The starting design was a 120-residue nanobody (VHH), modelled against the strands and neighbouring loops of proteasome assembly chaperone 3 from Scleractinia.

Target sequence: MAGQTVKTRQTAAIIEGTHTEVFCSAYQDRIFLIVSQFEKIGTLVSVNRMSPTESSSKREAQTFNTRILMGSDKEIWHVYAKQIGALINKHASKPVLLGIALKKHSPQILQQILKLLETNRVW

Starting sequence: QVQLQESGGGSVQAGGSLRLSCVASGSTKGFFLMDWYRQAPGKQRELVAGILNVGIAMYGDFVKGRFTISRDNAKNTVYLQMDSLKPEDTAVYYCAAGSLSSRLIEPNYWGHGTQVTVSS

Here is the predicted structure of the unmutated complex.
Amino acid sequence: MAGQTVKTRQTAAIIEGTHTEVFCSAYQDRIFLIVSQFEKIGTLVSVNRMSPTESSSKREAQTFNTRILMGSDKEIWHVYAKQIGALINKHASKPVLLGIALKKHSPQILQQILKLLETNRVW
Amino acid sequence: QVQLQESGGGSVQAGGSLRLSCVASGSTKGFFLMDWYRQAPGKQRELVAGILNVGIAMYGDFVKGRFTISRDNAKNTVYLQMDSLKPEDTAVYYCAAGSLSSRLIEPNYWGHGTQVTVSS
């Protein structure tokens, strides 16, 4: 057995002037991911890839179901979760469990988060 | 003063079962994530399973349905049911917990471990 059986990574960056921590854990059955600017989990979102049999049979595009498990149900967290799901799905076909706690949000902040995740991926 | 106390370790023949328990005390905020880790001699400590306060369980690669993590929030207890044990499961098993302030990769609190020995 080589090293850890669950790959983990913790890193931090300044995004638009705000200290941002990222925790990534790759479990057998899912990716657990925290993106936080508050030292908190924030909003917990479940992200699952829709299969052709689970989605409407009329539109079979790659899409993700997102559900808020804990925290504030804001449309923006669904948007972030779907983008992060798409990034991860480029490399791993696993559900994602996302904790997100941001002080502010913008397309620029999302792009920097995606870049940080990709350079520190454990999937 | 958070304390984690493991119990339920011991010796068992291959194919057997054990159930580990870990009782947590001393926290008024509750634990967002409770984990089991294990470490065999000369090896790195590895994550076995974790369970969130909302009941979602997550498992390490080697588990393959043989182990089941669960928790009883009323008793502040997390369990690891280990079935179909193999000699390579021999290790010290550690309970770990993280507070709501998200140091999930580095658990804030650790038990002192319980030995599991599986003989062929």

All structures were predicted, and every effect on binding was judged from those predictions rather than measured. Numbering runs sequentially along each chain, not by an antibody scheme, and residues belong to the binder unless assigned to the target.

In CDR2, L52, I56 and M58 together covered target Y27, R30, F32 and L97. F32 of CDR1 met target F32, I41 and M70, while CDR3 lay over target F23, I34, K40 and I41. Framework residues L47 and F62 reached target T5, V6 and Y27. Each variant was built from, and compared with, the best design so far, termed the parent sequence.

## Variant 1: M58Y/L104E

M58 lay against target Y27, R30 and F32, and L104 against target I34 and I41. Predicted affinity after M58Y/L104E stood below that of the parent sequence. No reliable pose emerged. A rigid ring may have crowded the first site, or a charge suited the second poorly.

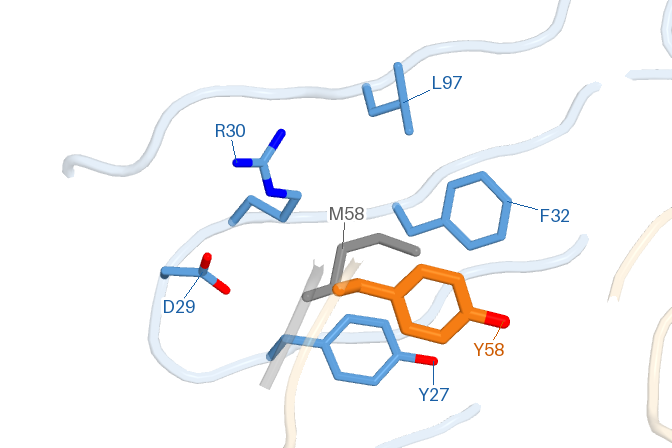
M58Y beside target Y27, R30 and F32, with the old side chain gray, the new one orange and target residues blue. Each close-up shows one of several predicted models, with close polar atoms joined by dashes; some don't hold up in repeat predictions, and the text doesn't count them.

## Variant 2: S99A/S102P

In CDR3, S99 had no consistent partner, and S102 touched target K40. The S99A/S102P variant was predicted to be about as good a binder as the parent sequence, which was retained. A99 remained unengaged and P102 met target E39, apparently an even exchange of loop contacts.

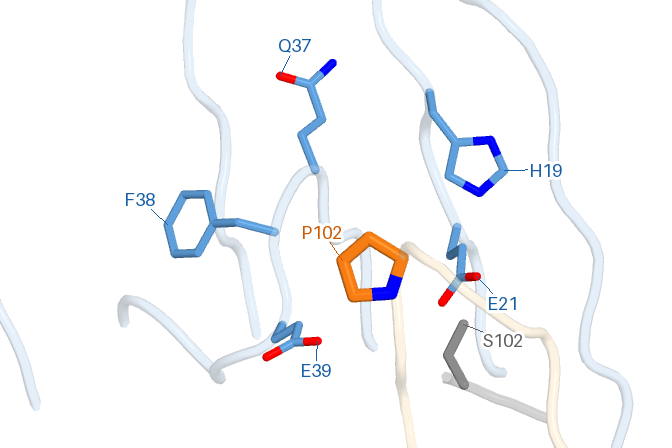
S102P near target E21 and E39, with the old binder laid onto the new pose.

## Variant 3: D35V/L104W

D35 of CDR1 grazed target Y27, while L104 rested on target I34 and I41. With D35V/L104W, the nanobody was expected to bind more weakly than the parent sequence. It could not be placed with confidence, so neither the lost carboxylate nor the bulky indole could be singled out.

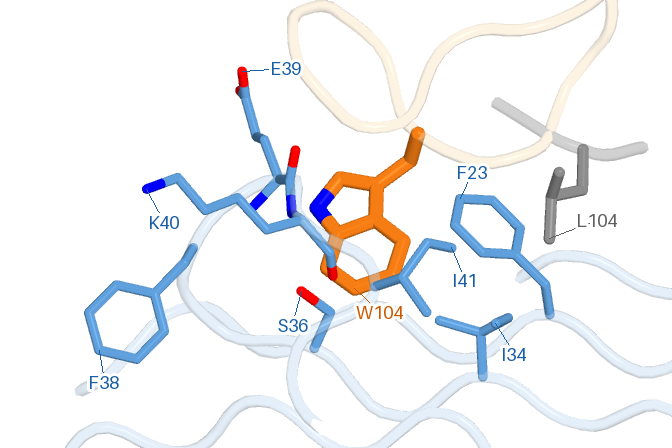
L104W near target I34, K40 and I41, with the variant laid onto the earlier pose.

## Variant 4: L104Y/E106F

Within CDR3, L104 contacted target I34 and I41, and E106 only brushed target Q10. Carrying L104Y/E106F, the modelled complex appeared more stable, and this variant became the parent sequence. Y104 lay against target E21, and F106 against target Q10 and F23. The new aromatic packing plausibly outweighed the contacts lost, including those of F32 with target M70 and L52 with target L97.

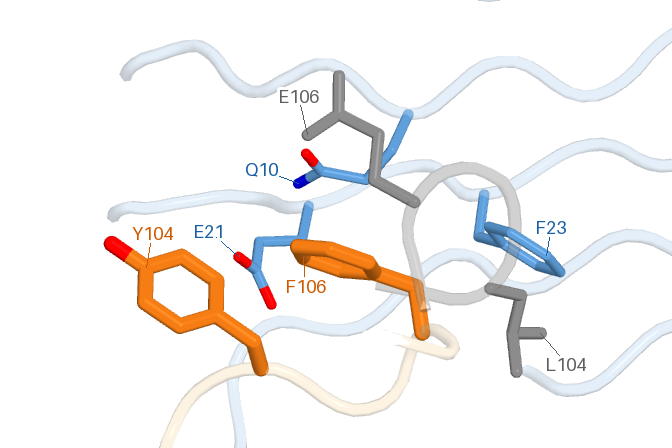
L104Y/E106F beside target Q10, E21 and F23, with the old binder laid onto the new pose.

## Variant 5: I56P/L100I

I56 sat on target L97, and L100 of CDR3 scarcely reached target E39. When introduced, I56P/L100I impaired predicted binding. P56 met target R30 and L97, I100 met target I34, K40 and I41, and L33 and L52 also gained partners. These additions did not explain the decline, although proline may have strained the CDR2 backbone.

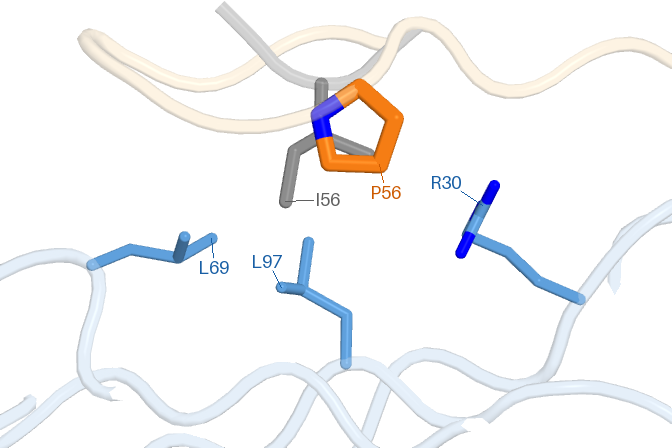
I56P beside target R30, L69 and L97, with the old binder laid onto the new pose.

## Variant 6: Y59V/F106V

Y59 of CDR2 shared a backbone hydrogen bond with target Q28, and F106 covered target Q10 and F23. Computed affinity after Y59V/F106V fell below that of the parent sequence. The pose shifted, bringing K64 against target Q28. V59 kept the bond, but V106 retained only target F23, suggesting that valine was too short to replace the ring.

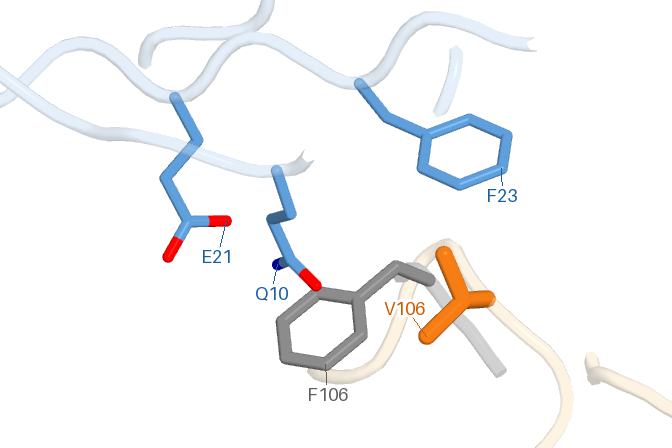
F106V beside target Q10, E21 and F23.

## Variant 7: I56T/Y59I

I56 touched target L97, and the Y59 backbone paired with that of target Q28. The I56T/Y59I variant was predicted to be a far worse binder than the parent sequence. No dependable pose was found, though polar threonine may have been a poor partner for the target leucine.

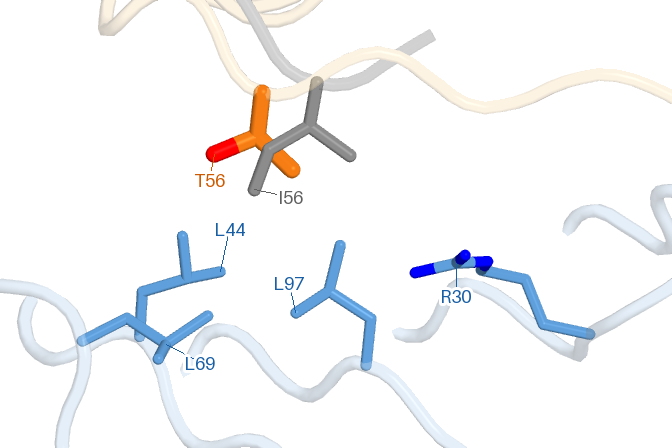
I56T near target R30, L44, L69 and L97.

## Variant 8: V54L/M58V

In CDR2, V54 skimmed target L44 and M70, while M58 spanned target Y27, R30 and F32. With V54L/M58V, the nanobody was expected to bind far more weakly than the parent sequence. Its placement was uncertain. Valine may have lacked the reach of methionine, or the larger L54 may have crowded its surroundings.

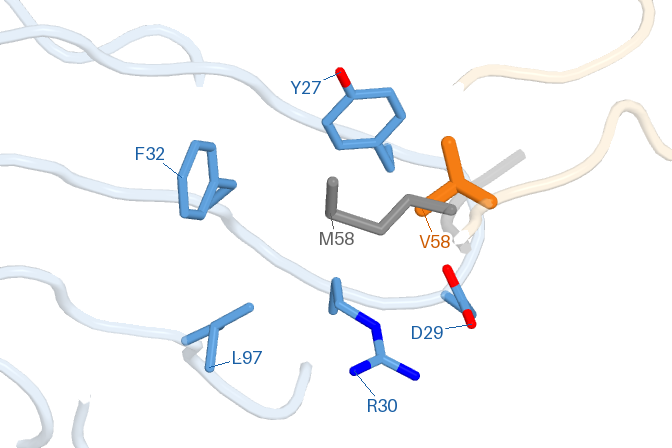
M58V beside target Y27, R30 and F32.

## Variant 9: F32M/L33N

In CDR1, F32 contacted target F32 and I41, and L33 contacted target F23. Carrying F32M/L33N, the modelled complex appeared less stable than that of the parent sequence. M32 kept only target I41, and N33 had no lasting contact. A shifted pose brought I56 to target L69 and Y59 to target D29, which apparently did not repay the lost packing on the target's aromatic rings.

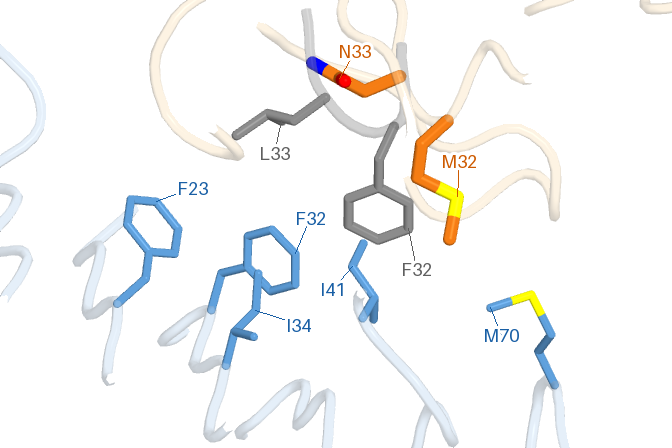
F32M/L33N beside target F23, F32 and I41.

## Variant 10: Y59N/P107K

Y59 was hydrogen-bonded to target Q28, and P107 of CDR3 rested on target F23. Introducing Y59N/P107K had essentially no effect on predicted binding, and the parent sequence was kept. N59 made a backbone hydrogen bond to target D29 instead, and K107 disengaged. New contacts may have compensated, as L33 reached target F32 and F106 gained a backbone hydrogen bond to target Q10.

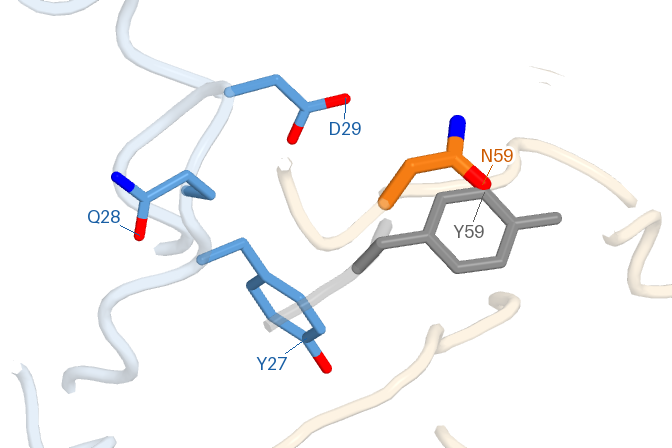
Y59N beside target Y27, Q28 and D29.

## Variant 11: I56P/Y59F

I56 lay on target L97, and Y59 bonded to the backbone of target Q28. Predicted affinity after I56P/Y59F stood below that of the parent sequence. Both contacts survived, while P56 added target R30, F59 bonded to target D29, and L100 reached target I41. Proline had again accompanied a decline despite added contacts, hinting at a conformational cost.

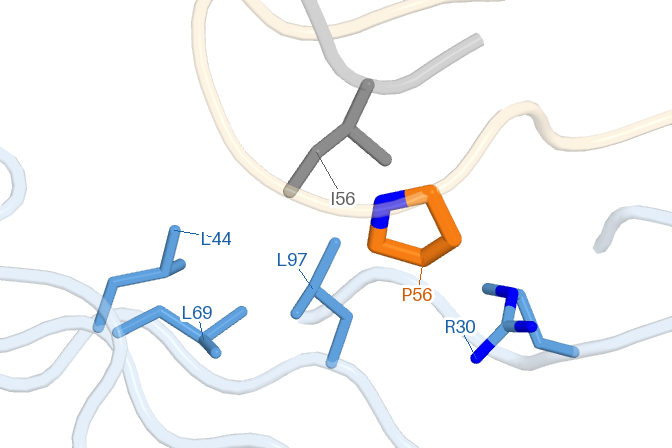
I56P near target R30, L44, L69 and L97.

## Variant 12: Y59E/I105K

Y59 paired with target Q28, and I105 of CDR3 sat against target I34. The Y59E/I105K variant was predicted to be a better binder and became the parent sequence. E59 kept its backbone bond and added another to target D29, while K105 merely grazed target Q10. F32 gained target F23 and I34, and L33 gained target F32. Removing the isoleucine may have let CDR1 settle onto this hydrophobic patch, although neither mutation was tested alone.

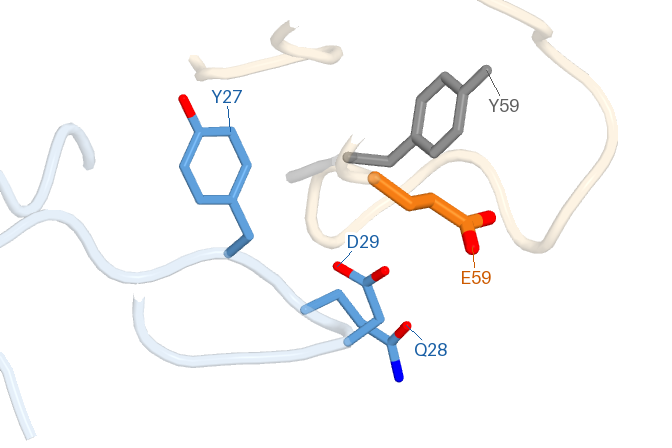
Y59E beside target Y27, Q28 and D29.

## Variant 13: S101L/Y104L

In CDR3, S101 now made a backbone hydrogen bond to target Q10, which Y104 touched lightly. With S101L/Y104L, the nanobody was expected to bind more weakly than the parent sequence. L104 remained marginal, and L101 met target E39 in place of the hydrogen bond, possibly reflecting a less favourable loop arrangement.

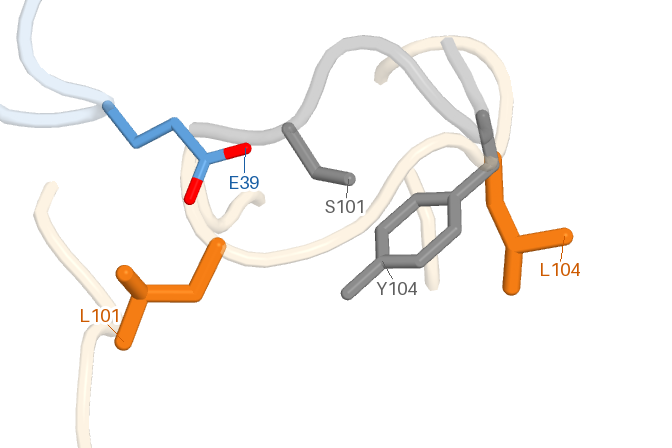
S101L/Y104L with target E39, the old binder laid onto the new pose.

## Variant 14: D35A/S101P

D35 was hydrogen-bonded to target Y27, and S101 to target Q10. Carrying D35A/S101P, the modelled complex appeared less stable than that of the parent sequence. The nanobody adopted a different pose, with A35 brushing target M70 and P101 bonding to target R30 while contacting target L69 and L97. The lost hydrogen bonds had probably helped to fix the earlier orientation.

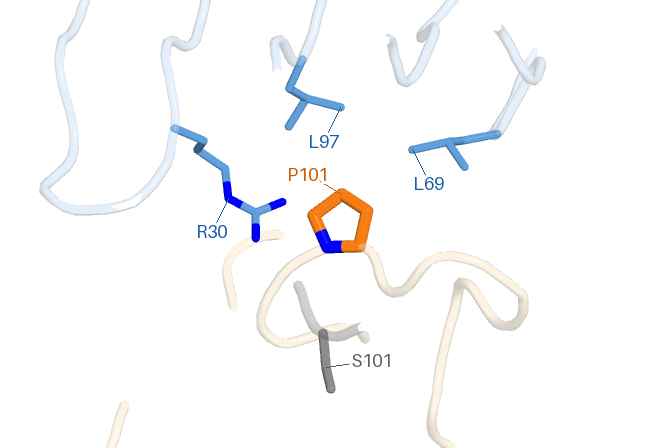
S101P near target R30, L69 and L97, with the old binder laid onto the new pose.

## Variant 15: L100F/S102V

L100 lay among target F23, I34, E39 and K40, whereas S102 hardly reached target H19 and E21. When introduced, L100F/S102V improved predicted binding, giving a new parent sequence. F100 kept the leucine's partners and added target S36, and V102 covered target Q10, T11, A12 and E21. F100 and Y104 also gained backbone hydrogen bonds to target Q10. Together, the larger nonpolar side chains seemed to seat CDR3 more closely on the strands.

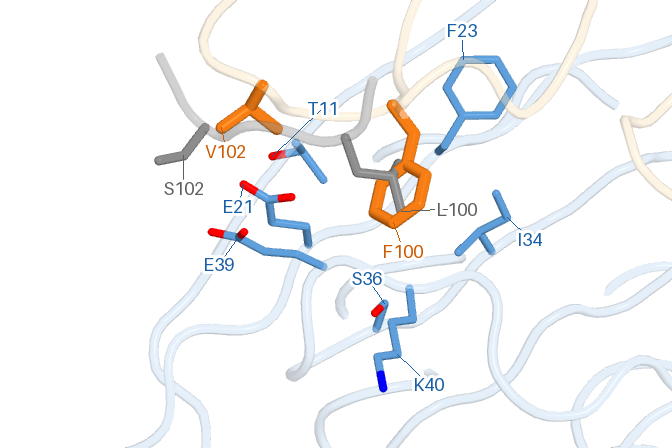
L100F/S102V among target T11, E21, F23, I34 and S36.

## Variant 16: K29S/L52V

K29 of CDR1 had no regular partner, and L52 bridged target F32 and L44. Computed affinity after K29S/L52V stood below that of the parent sequence. S29 stayed unengaged, V52 exchanged target L44 for L97, and F100 and V102 lost their contacts with target Q10. Shortening residue 52 was the likelier cause, since residue 29 lay outside the interface.

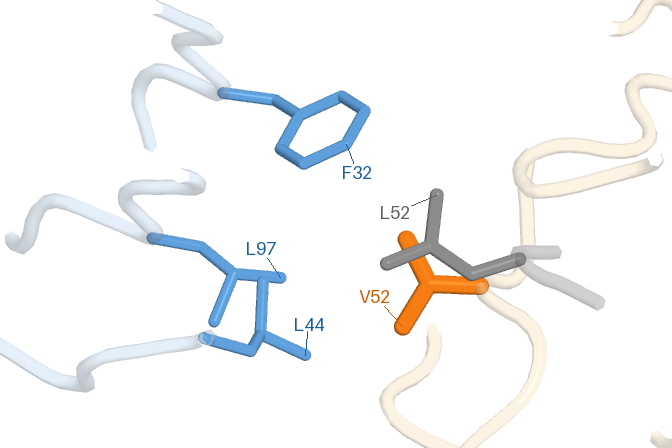
L52V beside target F32, L44 and L97.

## Variant 17: Y104K/K105I

Y104 made a backbone hydrogen bond to target Q10, which K105 only skimmed. The Y104K/K105I variant was predicted to be a far worse binder than the parent sequence. K104 disengaged, and I105 occupied target F32, I34 and I41. Although V102 and F106 gained contacts, F32 lost target F23 and I34, and L33 lost target F23. The isoleucine appeared to compete with CDR1 for the same surface.

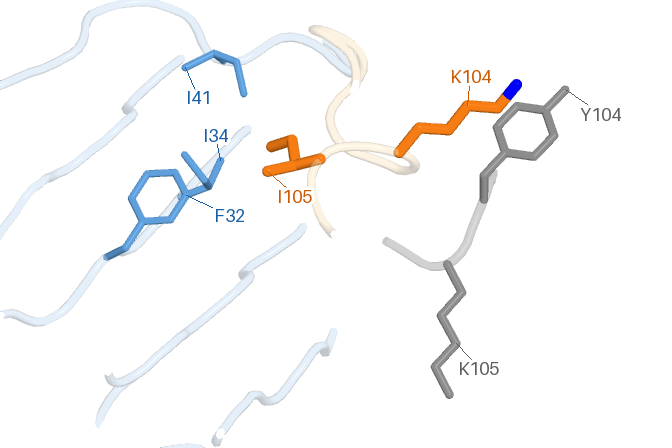
Y104K/K105I near target F32, I34 and I41, with the old binder laid onto the new pose.

## Variant 18: L52V/K105I

L52 contacted target F32 and L44, and K105 lay at the edge of target Q10. With L52V/K105I, the nanobody was expected to bind more weakly than the parent sequence. In a shifted pose, V52 touched only target L97, and I105 covered target F23, F32 and I34. CDR1 again lost target F23 and I34, supporting the proposed competition, and new contacts by F32, V54 and I56 apparently did not compensate.

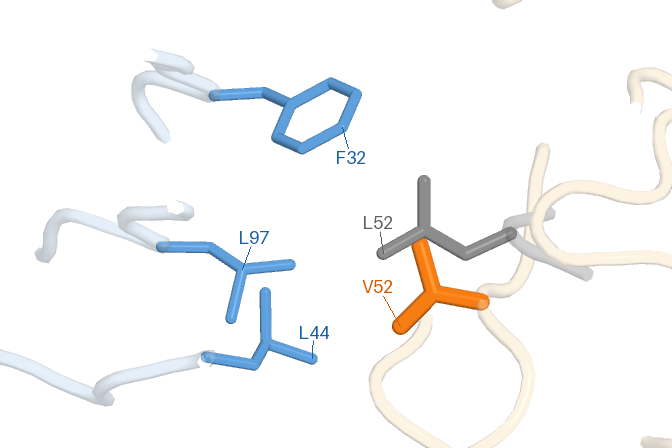
L52V with target F32, L44 and L97.

## The resulting design

The best design was variant 15, which carried Y59E/L100F/S102V/L104Y/I105K/E106F. Its interface was modelled with confidence, and it was predicted to bind far better than the starting design.

Final sequence: QVQLQESGGGSVQAGGSLRLSCVASGSTKGFFLMDWYRQAPGKQRELVAGILNVGIAMEGDFVKGRFTISRDNAKNTVYLQMDSLKPEDTAVYYCAAGSFSVRYKFPNYWGHGTQVTVSS

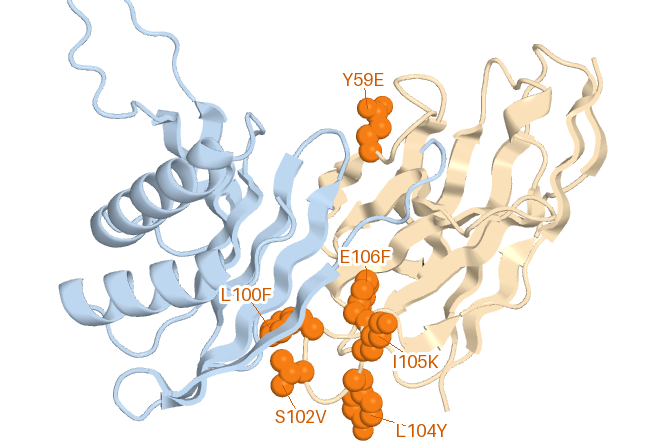
The final complex, with the target pale blue, the binder pale orange and side chains that differ from the start as orange spheres.

Because mutations came in pairs, the preferences of single positions remained inferences. The predictions favoured hydrophobic coverage of target F23, F32 and I34, shared among aromatic rings at binder positions 32, 100 and 106 and leucine at 33, with valine at 102 extending the interface to target A12 and E21. In CDR2, they favoured nonpolar side chains of the original shape: L52 against target F32 and L44, I56 against target L97, and flexible M58 among target Y27, R30 and F32.

Hydrogen bonds flanked this core. D35 engaged target Y27, residues 100, 101, 104 and 106 made backbone bonds to target Q10, and residue 59 did so with target Q28 and D29. The favoured design had serine at 101, tyrosine at 104, and polar, charged side chains at 59 and 105.

The predictions argued against proline or threonine at 56, shorter side chains at 52, 58 or 106, and a return to isoleucine at 105. Additional contacts alone were a poor guide, particularly when they came at the expense of CDR1 packing or the hydrogen bonds to target Q10.